# Designing an antibody Fv against a bacterial ester cyclase

A tyrosine on one strand of this ester cyclase, from a Chloroflexota bacterium, marks a site that mixes aromatic and charged side chains.

Target: MSAEENAALVRRYFAECVARLGGPDRDRALALADELLTDDFVMFYNNDTDEEAGHGRTHHKAFLVTHARNFPDDHWTVEALVAEGDTVACRWRIQSKHARTGSSIDVRAADFFRVRDGRLAELRRFLDFKGLDQQKVRPRT

Starting Fv: VH: DVQLKQSGSSLVQPSQSLSVTCTVSGFSMERSDFHWVRQSPGKGLEWLGVIETSGLAYYNAAFISRLSITKDNSKSQVFFKMNSLQARDTAIYYCARAPQYFGVPEAMDYWGQGTSVTVSS VL: DIQVTQTPSSLSASLGGKVTITCKTSQDIGIYLAWYQHKPGKGPRLLIHYTNILQPGIPSRFSGSGSGRDYSFSISNLEPEDIATYYCLQDYSSPTFGGGTKLEIK

Every structure and outcome here is computed, with no experimental confirmation. Binder residues are labelled VH or VL and numbered sequentially along each chain; all others belong to the target. The starting Fv is the first lead.

## Trial 1: VH T53S and VH Q100N

VH Thr53 in CDR-H2 grazes Asp133, and VH Gln100 in CDR-H3 hydrogen-bonds to it. The predicted binding call is weaker than the current lead. No reliable pose emerges, though shortening the glutamine may cost its hydrogen bond.

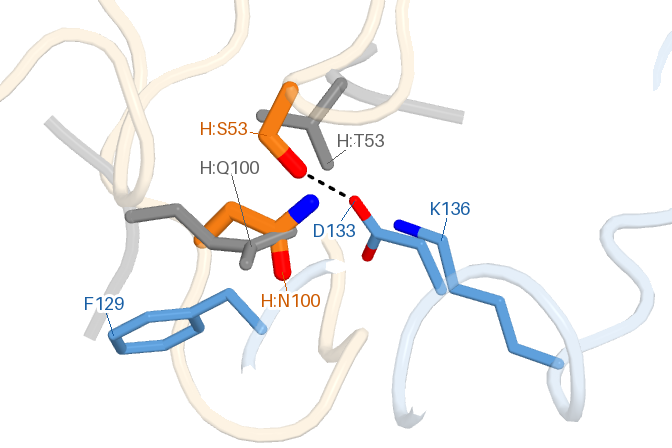
VH Q100N and T53S near Phe129, Asp133 and Lys136, with old side chains gray, new ones orange and target residues blue. These views use one predicted model apiece and draw its polar contacts as dashes; some don't hold up in repeat predictions, and the text doesn't count them.

## Trial 2: VH Y58D and VL Y50E

VH Tyr58 brushes Arg100, while VL Tyr50 in CDR-L2 rests on His59 and Ala62. The short version: likely much worse binding. The model cannot place the Fv confidently, perhaps because acids replace ring packing poorly.

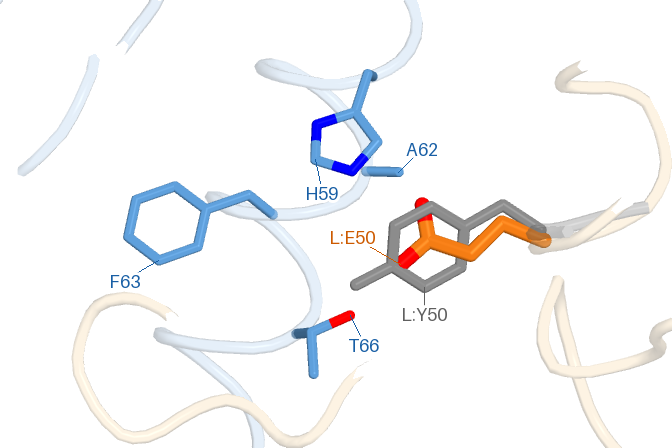
VL Y50E overlaid on the earlier pose, with His59, Ala62, Phe63 and Thr66.

## Trial 3: VH Y58W and VL I31L

VH Tyr58 lightly touches Arg100, and VL Ile31 in CDR-L1 sits against Ala62. Predicted binding deteriorates sharply. Both changes keep the general chemistry, and with no dependable pose the loss goes unexplained.

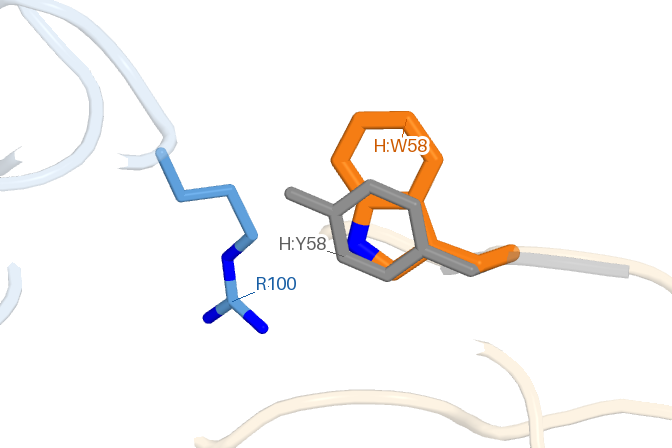
VH Y58W overlaid on the earlier pose, beside Arg100.

## Trial 4: VH R31K and VL I53L

VH Arg31 in CDR-H1 forms a salt bridge with Asp48 and lies against Tyr45 and Phe129; VL Ile53 contacts Thr58. The binder is expected to bind far less tightly. The pose is uncertain, but lysine lacks the flat guanidinium group that may suit those rings.

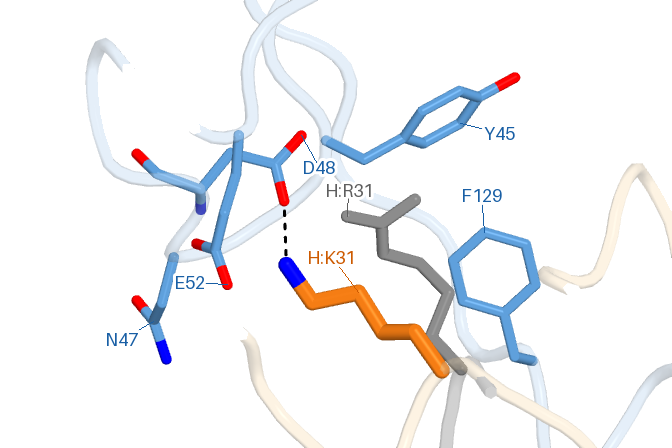
VH R31K with Tyr45, Asn47, Asp48, Glu52 and Phe129.

## Trial 5: VH Q100N and VL D91T

VH Gln100 bonds to Asp133, whereas VL Asp91 in CDR-L3 has no consistent target contact. The predicted call is greatly weakened binding. No credible pose results, and either change could be responsible.

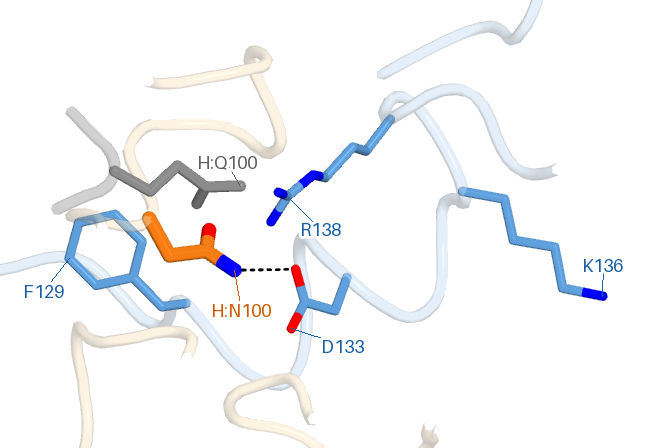
VH Q100N with Phe129, Asp133, Lys136 and Arg138.

## Trial 6: VH Q100I and VL I31F

These replace the VH Gln100 bond to Asp133 and the VL Ile31 contact with Ala62. In short, likely little change in binding, so the current lead stays.

The pose shifts: VH Ile100 skims Asp133 and Arg138, VL Phe31 meets Arg69 and Asn70, and CDR-L2 hydrogen-bonds to Arg69. VH Val104 leaves Phe63 and Thr66, so gains and losses may cancel.

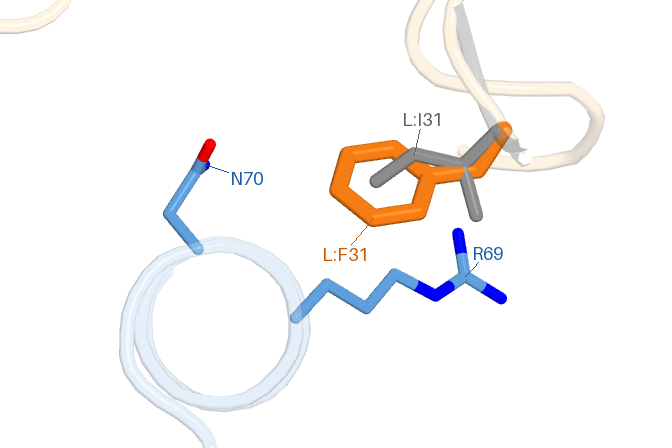
VL I31F by Arg69 and Asn70, with the old binder overlaid on the new pose.

## Trial 7: VH S54D and VL N52K

VH Ser54 in CDR-H2 lies against Asp133, and VL Asn52 just reaches Thr58. Predicted binding improves greatly, making this the current lead.

VH Asp54 contacts Asp133 and Val137, while VL Lys52 still only grazes Thr58. VH Gln100 gains a hydrogen bond to Lys136, and VH Phe102 reaches Trp92. An acid near Lys136 plausibly helps, although the two changes are not separated.

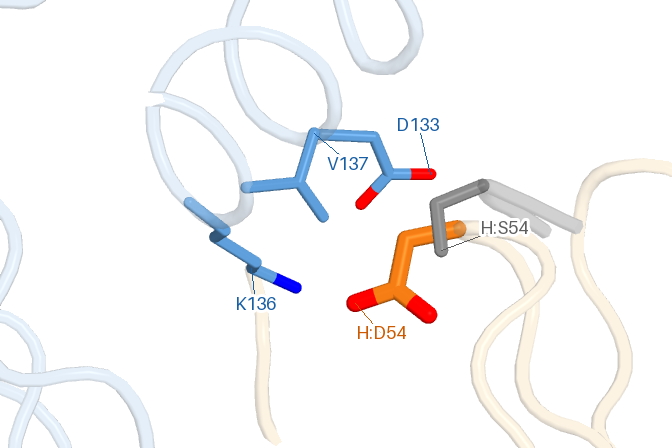
VH S54D with Asp133, Lys136 and Val137.

## Trial 8: VH Y58F and VL I53K

VH Tyr58 now rests on Arg100, and VL Ile53 on Thr58 and His59. Expect much looser binding. No trustworthy pose appears; the missing hydroxyl or a charge in place of hydrophobic packing could be the cause.

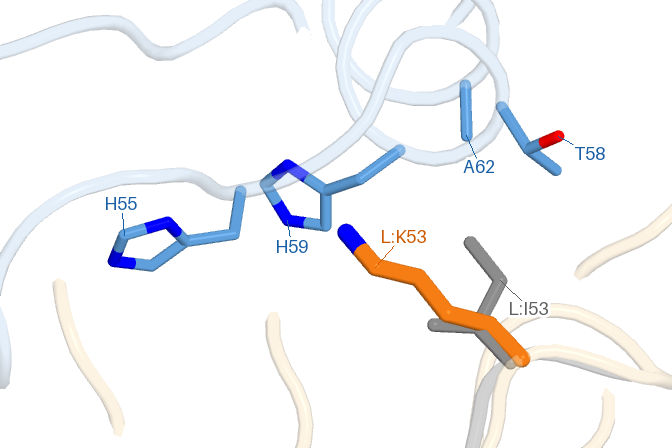
VL I53K overlaid on the earlier pose, with His55, Thr58, His59 and Ala62.

## Trial 9: VH D54S and VH Y101W

VH Asp54 contacts Asp133 and Val137. VH Tyr101 leans on Tyr45 and hydrogen-bonds to the backbone of target Glu52. The predicted call is far weaker than the current lead.

VH Trp101 spreads across Met43, Tyr45, His59, Phe63 and their neighbours. VH Ser54 bonds to Asp133 through backbone but loses Val137, and the VH Gln100 bond to Lys136 disappears. The extra packing apparently cannot offset the losses, or the indole itself fits badly.

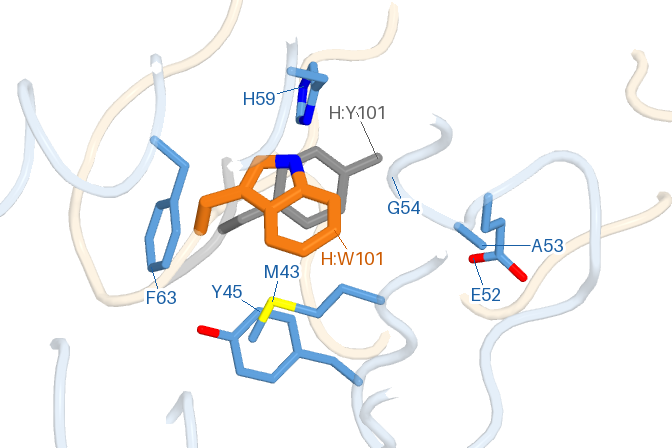
VH Y101W with Met43, Tyr45, Glu52, His59 and Phe63.

## Trial 10: VH T53M and VH F102P

VH Thr53 hydrogen-bonds to Asp133, and VH Phe102 nestles among Tyr45, Phe63, His67, Trp92, Leu127 and Leu132. The short version: likely far worse binding.

In a shifted pose, VH Met53 makes no lasting contact and VH Pro102 reaches only Tyr45 and Phe129. Vacating the hydrophobic pocket and losing the hydroxyl probably outweigh a new salt bridge from VH Asp54 to Lys136.

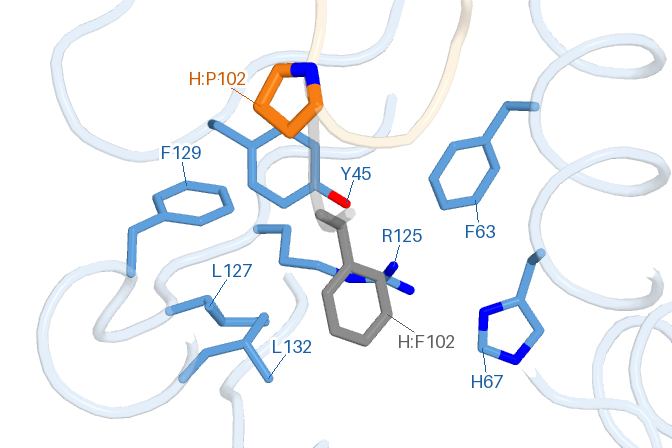
VH F102P with Tyr45, Phe63, His67, Leu127, Phe129 and Leu132.

## Trial 11: VH R31D and VL I53T

VH Arg31 pairs with Asp48 and touches Phe129; VL Ile53 covers Thr58 and His59. Modelled binding deteriorates steeply. The placement is unreliable, but aspartate would probably repel Asp48, and threonine offers less hydrophobic surface.

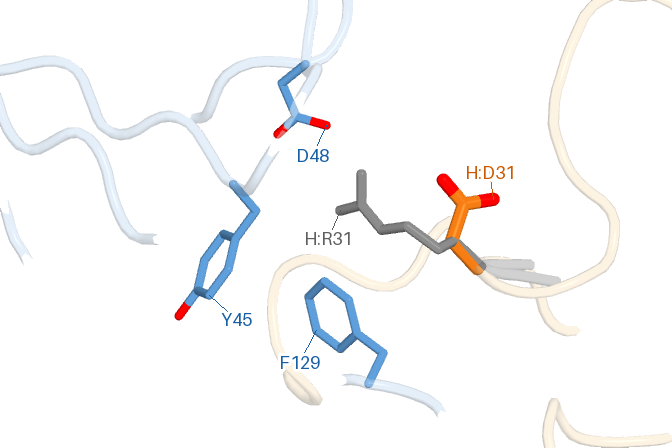
VH R31D overlaid on the earlier pose, with Tyr45, Asp48 and Phe129.

## Trial 12: VH Y58D and VL Y50E

This pair returns on the current lead, where VH Tyr58 contacts Arg100 and VL Tyr50 contacts His59 and Ala62. The Fv is expected to bind much less tightly.

It docks differently, with VL Glu50 salt-bridged to Arg69 and VH Asp58 making no stable contact. The new charge pair seems a poor trade for the rings' packing.

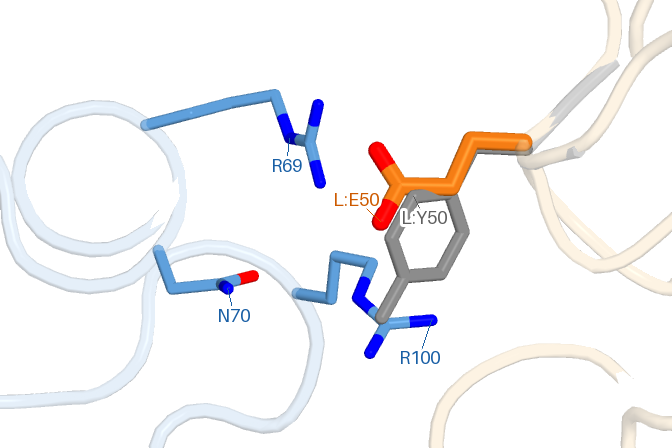
VL Y50E with Arg69, Asn70 and Arg100, the old binder overlaid on the new pose.

## Trial 13: VH G103Q and VL Y92S

VH Gly103 makes a backbone hydrogen bond to Asn70. VL Tyr92 makes one to Arg69 and also lies against it. The predicted call is strongly weakened binding.

Both backbone bonds survive. VH Gln103 adds packing against Phe71 and Leu132 and bonds to Asp133 and Lys136, while VH Gln100 loses Lys136. The cost may be strain from replacing glycine, or the ring's lost contact with Arg69.

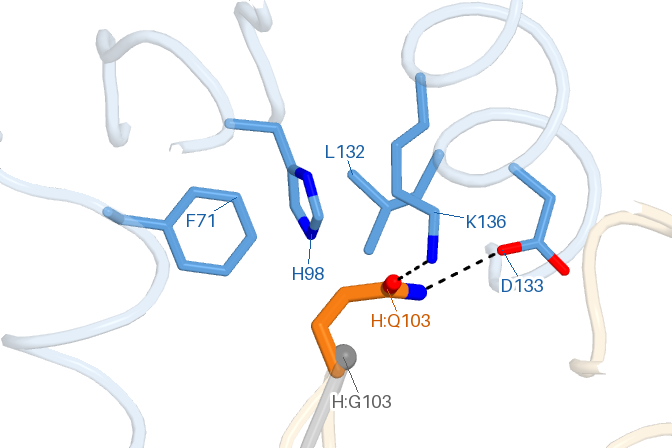
VH G103Q with Phe71, His98, Leu132, Asp133 and Lys136.

## Trial 14: VH E30T and VH T53S

VH Glu30 has no persistent target contact, and VH Thr53 bonds to Asp133. In short, likely worse binding.

VH Ser53 keeps that bond and VH Thr30 grazes Phe129 and Asp133, but VH Gln100 lets go of Lys136. Trial 1 also includes T53S, hinting that the methyl group matters.

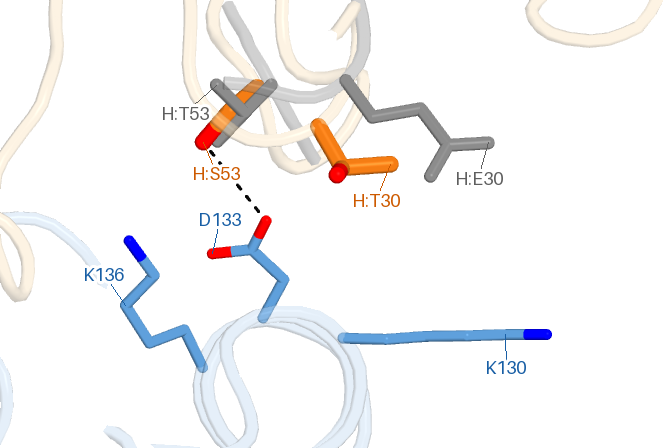
VH T53S and E30T with Lys130, Asp133 and Lys136.

## Trial 15: VH Q100N and VH Y101N

VH Gln100 bonds to Lys136, while VH Tyr101 contacts Tyr45 and the backbone of target Glu52. Predicted binding improves, and this becomes the current lead.

VH Asn100 only brushes Phe129, and VH Asn101 stays on Tyr45. VH Asp54 gains contact with Lys136, and VH Phe102 with Trp76. Smaller neighbours may let the phenylalanine settle deeper. Q100N also appears in trials 1 and 5, which fare worse, so context may matter.

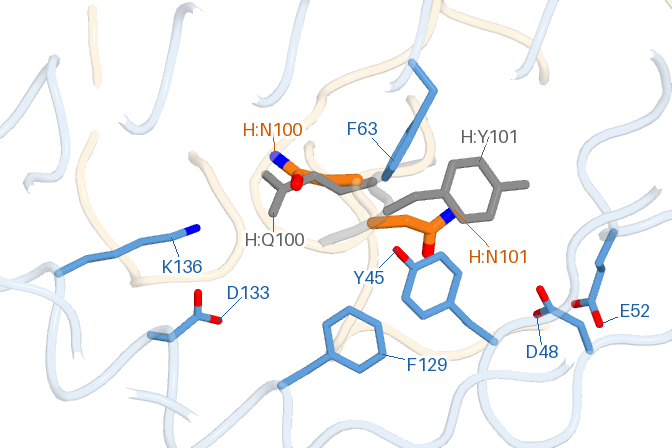
VH Y101N and Q100N with Tyr45, Asp48, Glu52, Phe63, Phe129, Asp133 and Lys136.

## Trial 16: VH F102S and VL Y50E

VH Phe102 fills the pocket, now including Trp76, and VL Tyr50 rests on His59 and Ala62. Binding is expected to be far looser. The model finds no convincing pose, plausibly because serine cannot fill the pocket and glutamate cannot pack like tyrosine.

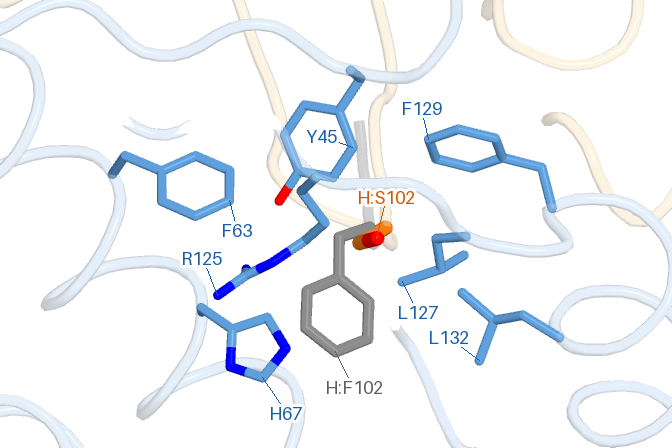
VH F102S overlaid on the earlier pose, with Tyr45, Phe63, His67, Leu127 and Leu132.

## Trial 17: VH D54K and VH N101V

VH Asp54 contacts Asp133, Lys136 and Val137, and VH Asn101 touches Tyr45. The predicted call is much weaker binding. The pose is unresolved; lysine might repel Lys136, or branched valine might distort CDR-H3.

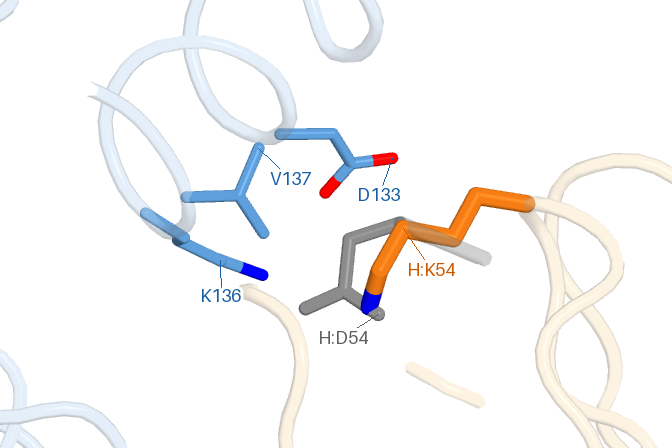
VH D54K with Asp133, Lys136 and Val137.

## What this target wants

The best design comes from trial 15 and carries VH S54D, Q100N and Y101N plus VL N52K. It has a confidently modelled interface and is predicted to bind far better than the start.

Final Fv: VH: DVQLKQSGSSLVQPSQSLSVTCTVSGFSMERSDFHWVRQSPGKGLEWLGVIETDGLAYYNAAFISRLSITKDNSKSQVFFKMNSLQARDTAIYYCARAPNNFGVPEAMDYWGQGTSVTVSS VL: DIQVTQTPSSLSASLGGKVTITCKTSQDIGIYLAWYQHKPGKGPRLLIHYTKILQPGIPSRFSGSGSGRDYSFSISNLEPEDIATYYCLQDYSSPTFGGGTKLEIK

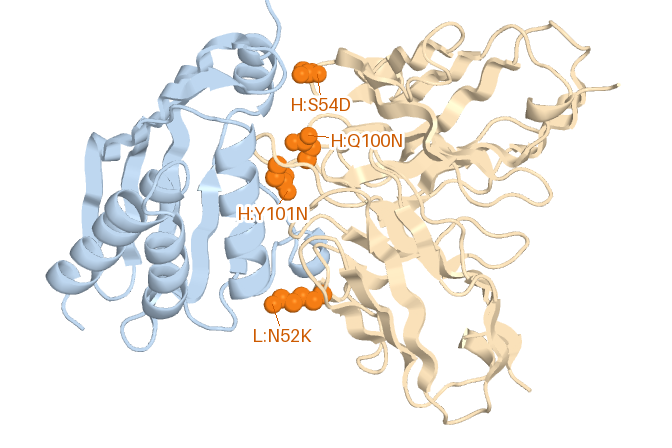
The final complex, with the target pale blue, the binder pale orange and changed side chains as orange spheres.

Because the changes come in pairs, single-position preferences are inferences. The predictions favor an aromatic anchor, VH Phe102, in the pocket lined by Tyr45, Phe63, His67, Trp76, Trp92, Leu127 and Leu132. Around it they favor compact residues: VH Asn100, Asn101, Gly103 and Val104.

At the edges, they favor VH Arg31 pairing with Asp48, VH Glu52 and Tyr58 against Arg100, VH Thr53 bonding to Asp133, and VH Asp54 beside Lys136. The helical stretch from Thr58 to Arg69 suits hydrophobic and aromatic packing from VL Ile31, Tyr32, Tyr50, Ile53 and Tyr92.

The predictions argue against shrinking the anchor, reversing the charge at VH 31 or 54, and swapping contacting tyrosines for acids. Added bulk at VH 101 or 103 also accompanies weaker predicted binding, even when it brings new contacts.